Designing a nanobody against a bacterial N-acetyltransferase domain

The starting design is a nanobody that sits against its target, a bacterial N-acetyltransferase domain-containing protein, mainly through its CDR3 and CDR1 loops. All structures and binding effects here are model predictions, not experimental findings.

Target sequence: MHLEFKRLTQIKPADITALNNHPKVLQQMPLGSPDFDDGKSRNWAEEKDAQWEINGYGPWAFVIDDVFAGWGGLQKEGDDADLALVLHPDFWGTGKIICDEIIRHAFDEIHLTSITILLPLSRKVSRFITRYGFQPDGSVNYDGVDFRRFRLFSDHTDGHD

Starting design: QVQLQESGGGLVQAGGSLRLSCAASGSIFNDNDVGWYRQAPGKQREFVAISVDGKTTYAGSVKGRFTISRDNAKNTVYLQMNSLEPEDTAVYYCNVEGIFDEYWGQGTQVTVSA

Folding the sequences together gives this model.
Amino acid sequence: MHLEFKRLTQIKPADITALNNHPKVLQQMPLGSPDFDDGKSRNWAEEKDAQWEINGYGPWAFVIDDVFAGWGGLQKEGDDADLALVLHPDFWGTGKIICDEIIRHAFDEIHLTSITILLPLSRKVSRFITRYGFQPDGSVNYDGVDFRRFRLFSDHTDGHD
Amino acid sequence: QVQLQESGGGLVQAGGSLRLSCAASGSIFNDNDVGWYRQAPGKQREFVAISVDGKTTYAGSVKGRFTISRDNAKNTVYLQMNSLEPEDTAVYYCNVEGIFDEYWGQGTQVTVSA
């Protein structure tokens, strides 16, 4: 398996459309919208990519064996750098290797002091969350949907190695 | 779409052996936790075996008789079950736990006759 991180503007808009409209992806994203077309996908990718210049970090496209597998990375959420990960169902199960690289990038290259993950209440908190050293950090409500927030500090990466 | 498919169940006499397989349609066993669980009629699903980062852990009732193993190149996980007892009769499920997702197979029936 060969994993590459690319910029979202390098991805064909049709592939973004297929992912973001995928029924199984939308089931995992309480705030997701099924209204993408290729024009909207191109604009969306440009807007997502602009985060890199504005914030100094941003989202990636994940490419596995030359196939667009999903997108995610660190996005600004208030004062936090929030780890988000959206994968095509065919690549569910690769989240740990992608997450490992995002965390390494956050702490070793960007030098953030902490990052967050937001999990909707409908998701089980996996053993990986605790294994990485994420600690509970309250809850957040977005558009009527409750999320559990977890925080990983740069000096508490016990499950990272 | 990734799916898990168990196989290798069946009817066996006490003291016999079976090998269960769990095949995936995608590469989901690498770097994820992989396990076997079982559910007898009228009981809750119970833990049997798990492989976490190459370390294996077993329920006390099966330790020394059952062995979990992986073949990541074939996207397959195995449960070798030796010295089977009637109390091992259950539907056996494979499970994969990733960081944001969890997968269960449909189950395979194991029946151990006295």
């Amino acid at each position: 398996m060969h994993l590459e991180f690319k910029r979202l503007t390098q991805i064909k808009p049709a592939d973004i459309t297929a992912l973001n409209n995928h029924p199984k992806v939308l089931q995992q994203m309480p705030l997701g919208s099924p209204d993408f077309d290729d024009g909207k996908s191109r604009n969306w990718a440009e807007e997502k990519d602009a985060q890199w210049e504005i914030n100094g970090y941003g989202p990636w496209a994940f490419v596995i064996d030359d196939v667009f597998a999903g997108w995610g990375g660190l996005q600004k959420e208030g004062d936090d750098a929030d780890l988000a990960l959206v994968l095509h169902p065919d690549f569910w199960g690769t989240g740990k290797i992608i997450c490992d690289e995002i965390i390494r990038h956050a702490f070793d290259e960007i030098h953030l002091t902490s990052i967050t993950i937001l999990l909707p209440l409908s998701r089980k908190v996996s053993r990986f969350i605790t294994r990485y050293g994420f600690q509970p950090d309250g809850s957040v409500n977005y558009d009527g949907v409750d999320f559990r927030r977890f925080r990983l500090f740069s000096d508490h990466t016990d499950g990272h190695d | 779409q990734v799916q898990l498919q168990e196989s290798g169940g069946g009817l066996v006499q006490a003291g016999g052996s079976l090998r269960l397989s769990c095949a995936a349609s995608g590469s989901i066993f690498n770097d994820n936790d992989v396990g076997w669980y079982r559910q007898a009629p009228g009981k809750q699903r119970e833990f049997v075996a798990i492989s976490v980062d190459g370390k294996t852990t077993y329920a006390g009732s099966v330790k020394g008789r059952f062995t979990i193993s992986r073949d990541n190149a074939k996207n397959t996980v195995y449960l070798q079950m030796n010295s089977l007892e009637p109390e091992d009769t259950a539907v056996y499920y494979c499970n994969v736990e990733g960081i944001f997702d969890e997968y269960w197979g449909q189950g395979t029936q194991v029946t151990v006759s006295a």

Numbering runs sequentially along each chain and follows no antibody scheme. In the binder's CDR3, I99 nestles among target G95, C99, F128, I129 and Y132, while F100 lies against target L85, I117 and L119. Acidic residues flank this hydrophobic centre: binder D33 forms salt bridges with target R127 and R131, E97 with target K124 and R127, and E102 with target K124. Binder D101 and Y103 rest on target W92. Every edit is to the binder, and each variant is compared with the working design, the best so far.

Problem: What does I99V, in CDR3, do to binding?

Solution: Predicted binding is stronger, and the edit is kept. Valine, one carbon smaller, gives up target C99 and I129, keeps F128 and Y132, and picks up K96. Binder F100 gains a backbone hydrogen bond to target R123, so the loop may settle more comfortably in this setting.

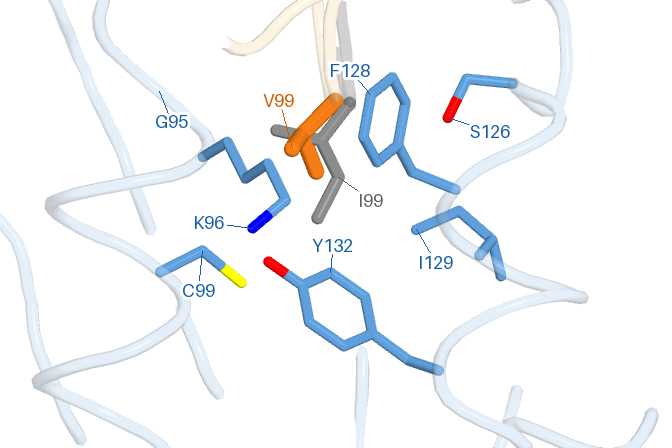
I99V, with the old side chain gray, the new one orange, and target residues including C99, F128 and Y132 blue. Throughout, dashed lines are the polar contacts of just the one model drawn; only those that persist from model to model count as bonds in the text.

Problem: How do N32Q in CDR1 and F100H in CDR3 fare together?

Solution: Predicted binding is much weaker, and the binder cannot be placed reliably. N32 hydrogen-bonds to the backbone of target G93, and F100 meets target L83, L85, I117 and L119. Polar histidine probably suits that greasy patch poorly, though the longer glutamine may share the blame.

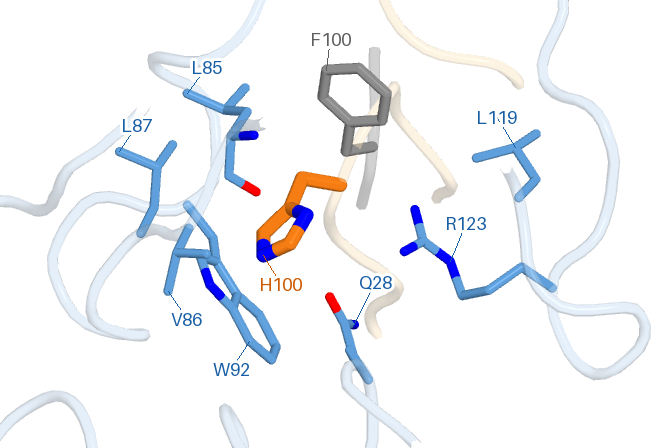
F100H with target L85, W92, L119 and R123.

Problem: What follows from D101L in CDR3?

Solution: Predicted binding is about the same, so the working design stands. Leucine still touches target W92 but cannot make aspartate's hydrogen bond to the target G93 backbone. Contacts elsewhere come and go, apparently cancelling out.

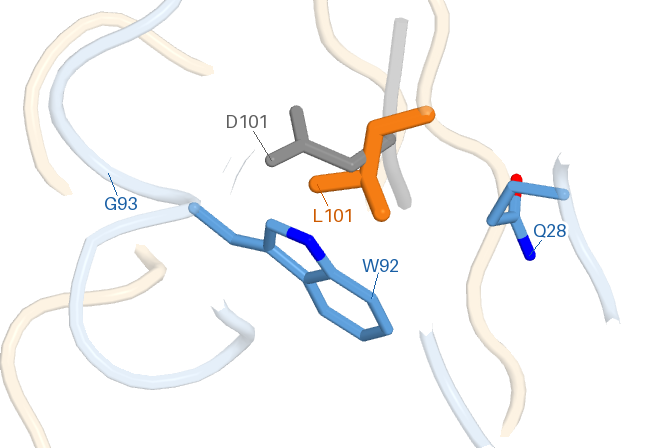
D101L with target Q28, W92 and G93.

Problem: What is the effect of V52I in CDR2?

Solution: The variant has stronger predicted binding and becomes the working design. Both side chains only graze target R131. Binder E102 gains contact with target K124 while binder D101 loses it with target W92, leaving no clear explanation for the gain.

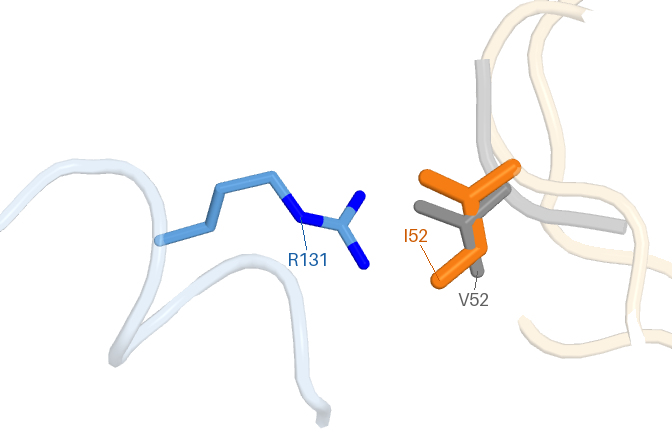
V52I beside target R131.

Problem: What happens when V34A in CDR1 joins E97D, G98Q and V99I in CDR3?

Solution: Predicted binding becomes far weaker, with no dependable placement. The edits shorten E97, which pairs with target R127, and enlarge both G98 and V99 near target F128. V34 has no steady target contact but may support the fold. No single cause can be picked out.

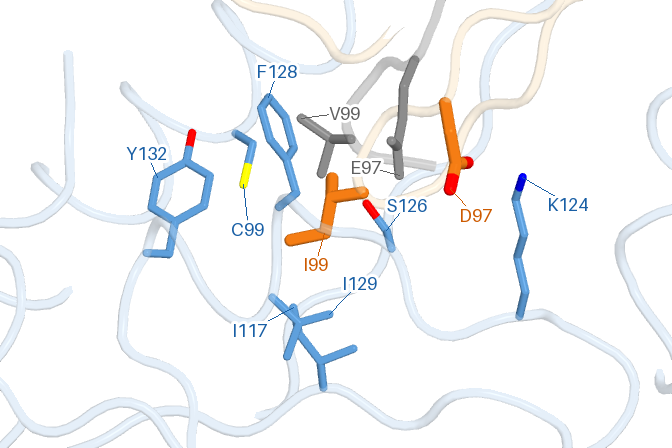
V99I and E97D with target K124, S126, F128 and Y132.

Problem: How does V99I do when paired with D31S in CDR1?

Solution: This pair gives weaker predicted binding. Isoleucine regains target C99 and I129, position 31 moves from target K96 to I97, and binder E102 stops packing against target K124. Removing an acid near a lysine may cost something, but neither edit is isolated.

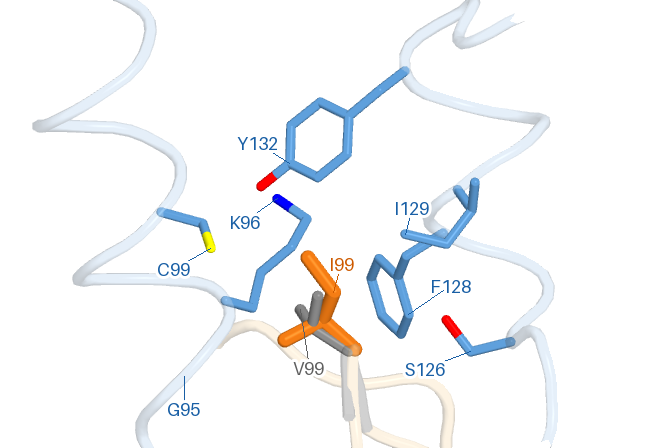
V99I with target C99, F128, I129 and Y132.

Problem: What comes of D31R, N32L, I50D and E97D, spread across all three loops?

Solution: Predicted binding is weaker, and the binder shifts on the target. R31 touches target M1 and I97, and L32 lacks the hydrogen bond to target G93. D50 forms salt bridges with target R127 and R131, but binder D33 loses both, and D97 lacks glutamate's bridge to R127. The new charge pairs seem merely to replace old ones.

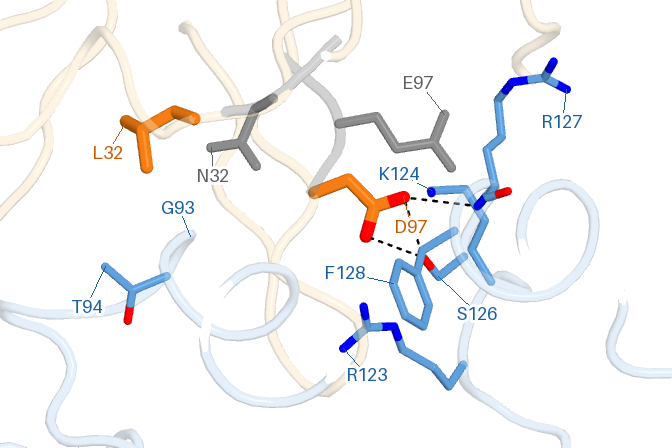
E97D and N32L with target G93, S126 and R127.

Problem: What does I50D, in CDR2, do alone?

Solution: It makes predicted binding much weaker. Isoleucine brushes target R127, whereas aspartate finds no steady partner. Binder D53 gains a salt bridge to target R131, but binder V99 loses target Y132 and binder D101 loses its hydrogen bond to target G93. In this setting, the charge may shed water without a pairing to repay the cost.

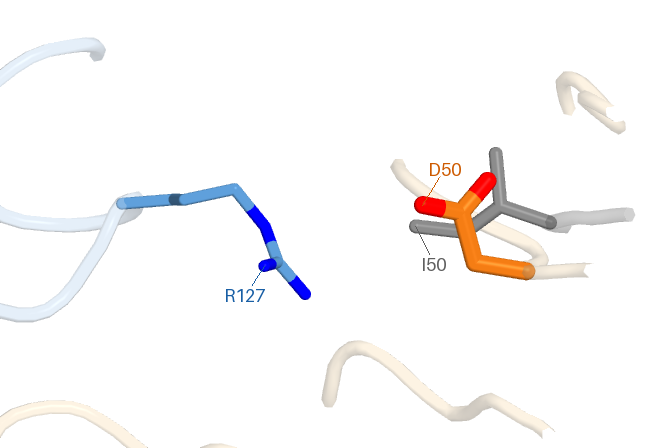
I50D beside target R127.

Problem: How does the design respond to D31G and E97L?

Solution: Predicted binding is far weaker, and no trustworthy complex emerges. Both edits remove acids from a basic surface: D31 beside target K96, and E97 paired with target R127. Leucine's side chain can form neither salt bridges nor hydrogen bonds, a plausible cost, and glycine may also loosen CDR1.

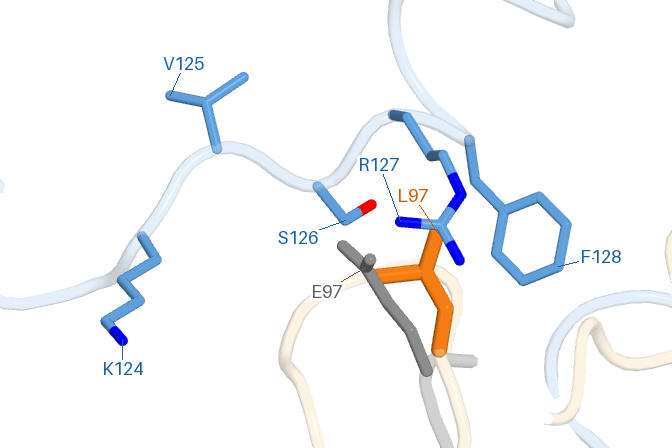
E97L with target K124, S126 and R127.

Problem: What results from D31N, I52R, G98I and D101L?

Solution: The result is much weaker predicted binding, with the binder's position uncertain. D101L alone changes little in an earlier variant, so suspicion falls on the others. Arginine brings positive charge near target R131, and isoleucine at 98 may crowd target S126 and F128.

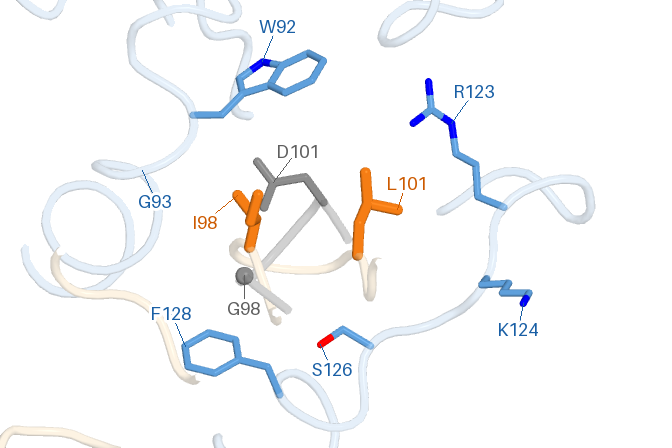
D101L and G98I with target W92, G93, S126 and F128.

Problem: What about T57E in CDR2 with E97D, V99I and D101L?

Solution: Predicted binding is stronger, and all four edits carry forward. Where threonine has no steady contact, E57 forms a salt bridge with target R127, while position 97 switches its bridge from target R127 to K124. I99 reaches target C99 and I129, and L101 and framework V2 lean on target W92. Binder D33 and E102 each give up a salt bridge. E57 may cover for the shortened acid at 97, although the gain belongs to the set.

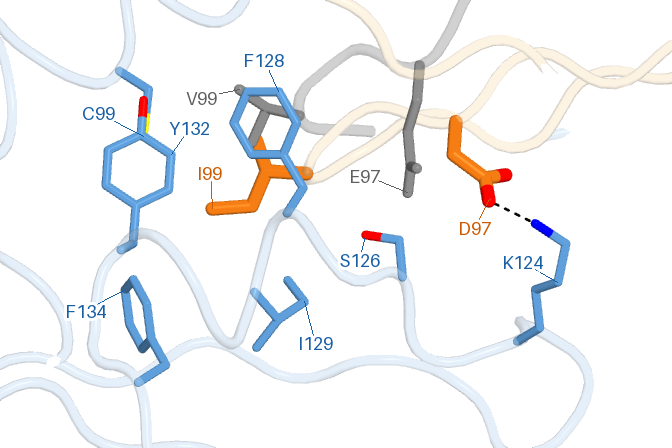
V99I and E97D with target C99, K124, S126 and F128.

Problem: How do I50D and S51Y, neighbours in CDR2, affect this working design?

Solution: Together they give stronger predicted binding, and both are kept. D50 now forms a salt bridge with target R127, which Y51 only skims. Binder I52 gains target F128, and the backbones of binder D31 and K55 hydrogen-bond to target R131 and R127 respectively, though binder D33 loses its bridge to R131. The contrast with I50D alone suggests that the tyrosine, the intervening edits or both position the aspartate to pair.

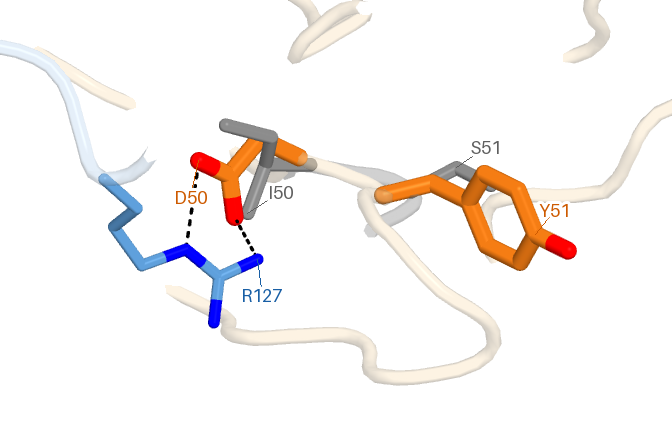
I50D and S51Y beside target R127.

Problem: What does I28V in CDR1 change?

Solution: Predicted binding is essentially unchanged, and I28 stays. Either side chain rests against target W92, so the extra carbon appears to matter little.

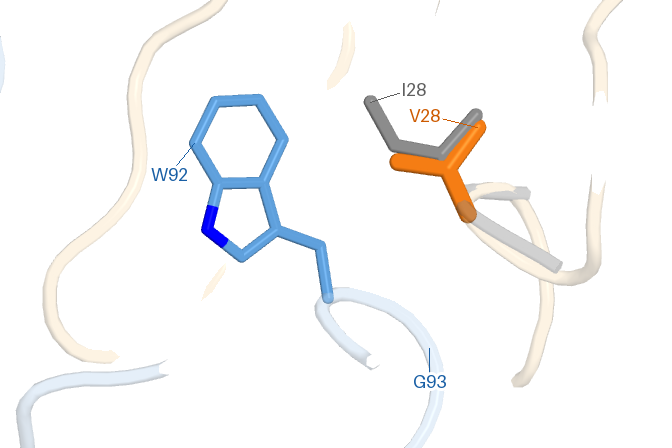
I28V with target W92 and G93.

Problem: Where do N30V in CDR1 and Y103L in CDR3 lead?

Solution: They lead to much weaker predicted binding. Leucine keeps contact with target W92 but lacks tyrosine's hydrogen bond to target K24, and valine has less contact than asparagine with target G93. Binder V2 also loses target K24, P89 and W92, suggesting that this whole edge loosens.

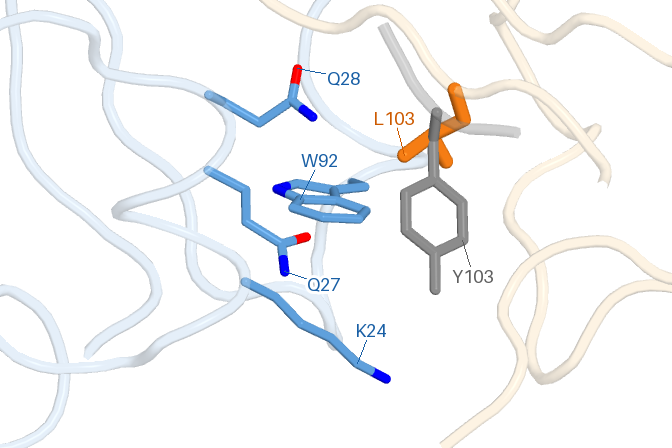
Y103L with target K24, Q27, Q28 and W92.

Problem: What do D31L and L101R do together?

Solution: Predicted binding is far weaker, with no convincing arrangement of the two chains. The acid beside target K96 becomes hydrophobic, and the leucine against target Q28 and W92 becomes a long cation facing a site already rich in positive charge. Either mismatch could be responsible.

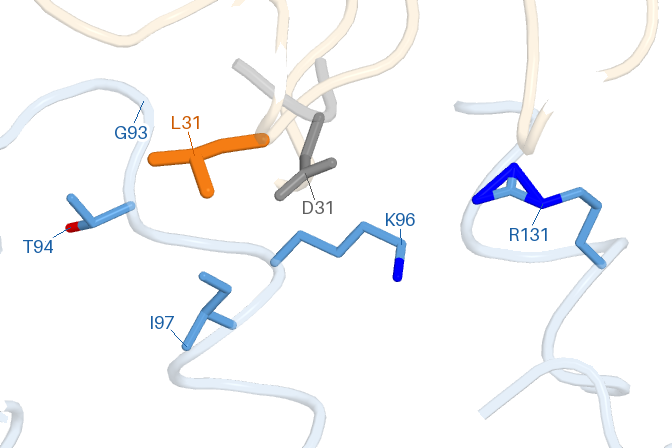
D31L with target K96, I97 and R131.

Problem: How does a variant with D33M, D50N, T56S and G98D compare?

Solution: Its predicted binding is much weaker, and its placement is unresolved. Asparagine removes the charge that D50 pairs with target R127, while G98D puts a charge near hydrophobic target F128. Binder D33 and T56 touch the target only lightly, but their edits cannot be ruled out.

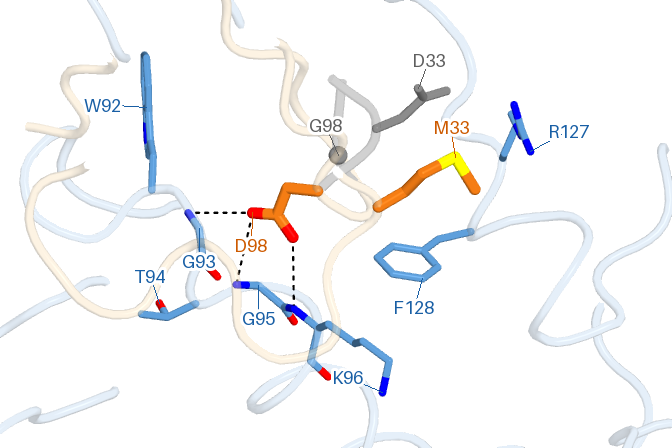
G98D and D33M with target G93, K96, R127 and F128.

Problem: What is the effect of E102N in CDR3?

Solution: Predicted binding is weaker. Glutamate forms a salt bridge with target R123 and a hydrogen bond to the target K124 backbone. Shorter, neutral asparagine loses both, though it still touches R123. Hydrogen bonds elsewhere also disappear, so the acid's charge and reach probably help seat the binder.

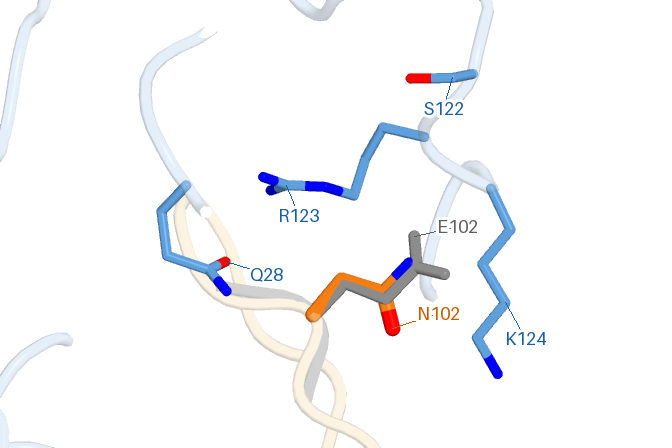
E102N with target Q28, S122, R123 and K124.

The best design overall is the variant that adds I50D and S51Y, and its predicted binding is much stronger than that of the start, with a confidently modelled interface. It carries I50D, S51Y, V52I, T57E, E97D and D101L, with position 99 back at isoleucine.

Final design: QVQLQESGGGLVQAGGSLRLSCAASGSIFNDNDVGWYRQAPGKQREFVADYIDGKTEYAGSVKGRFTISRDNAKNTVYLQMNSLEPEDTAVYYCNVDGIFLEYWGQGTQVTVSA

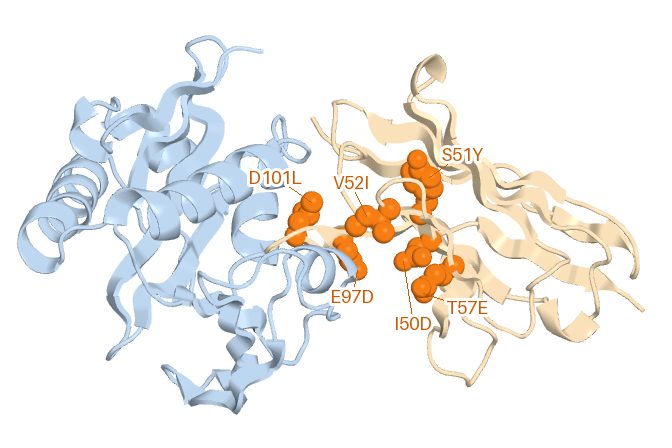
The final complex, with the target pale blue, the binder pale orange and side chains that differ from the start as orange spheres.

The predictions favor a hydrophobic CDR3 tip: phenylalanine at 100 against the target patch around L85, I117 and L119, and isoleucine or valine at 99, depending on context, against target F128. Target W92 is well served by binder V2, isoleucine or valine at 28, L101 and Y103, which also hydrogen-bonds to target K24.

Around that centre, they favor acids that can reach a basic partner: binder D50 and E57 for target R127, D53 for target R131, D97 for target K124 and E102 for target R123. Isoleucine at binder position 52 adds packing beside target F128. Placement appears to count as much as charge, since aspartate at 50 is costly alone and appears in an improved design only with other edits.

The predictions argue against neutralizing binder E102. More tentatively, because these edits come in groups, they also argue against removing the binder's acids at 31 and 97, replacing G98, F100 or Y103, and bringing arginine to this positively charged site.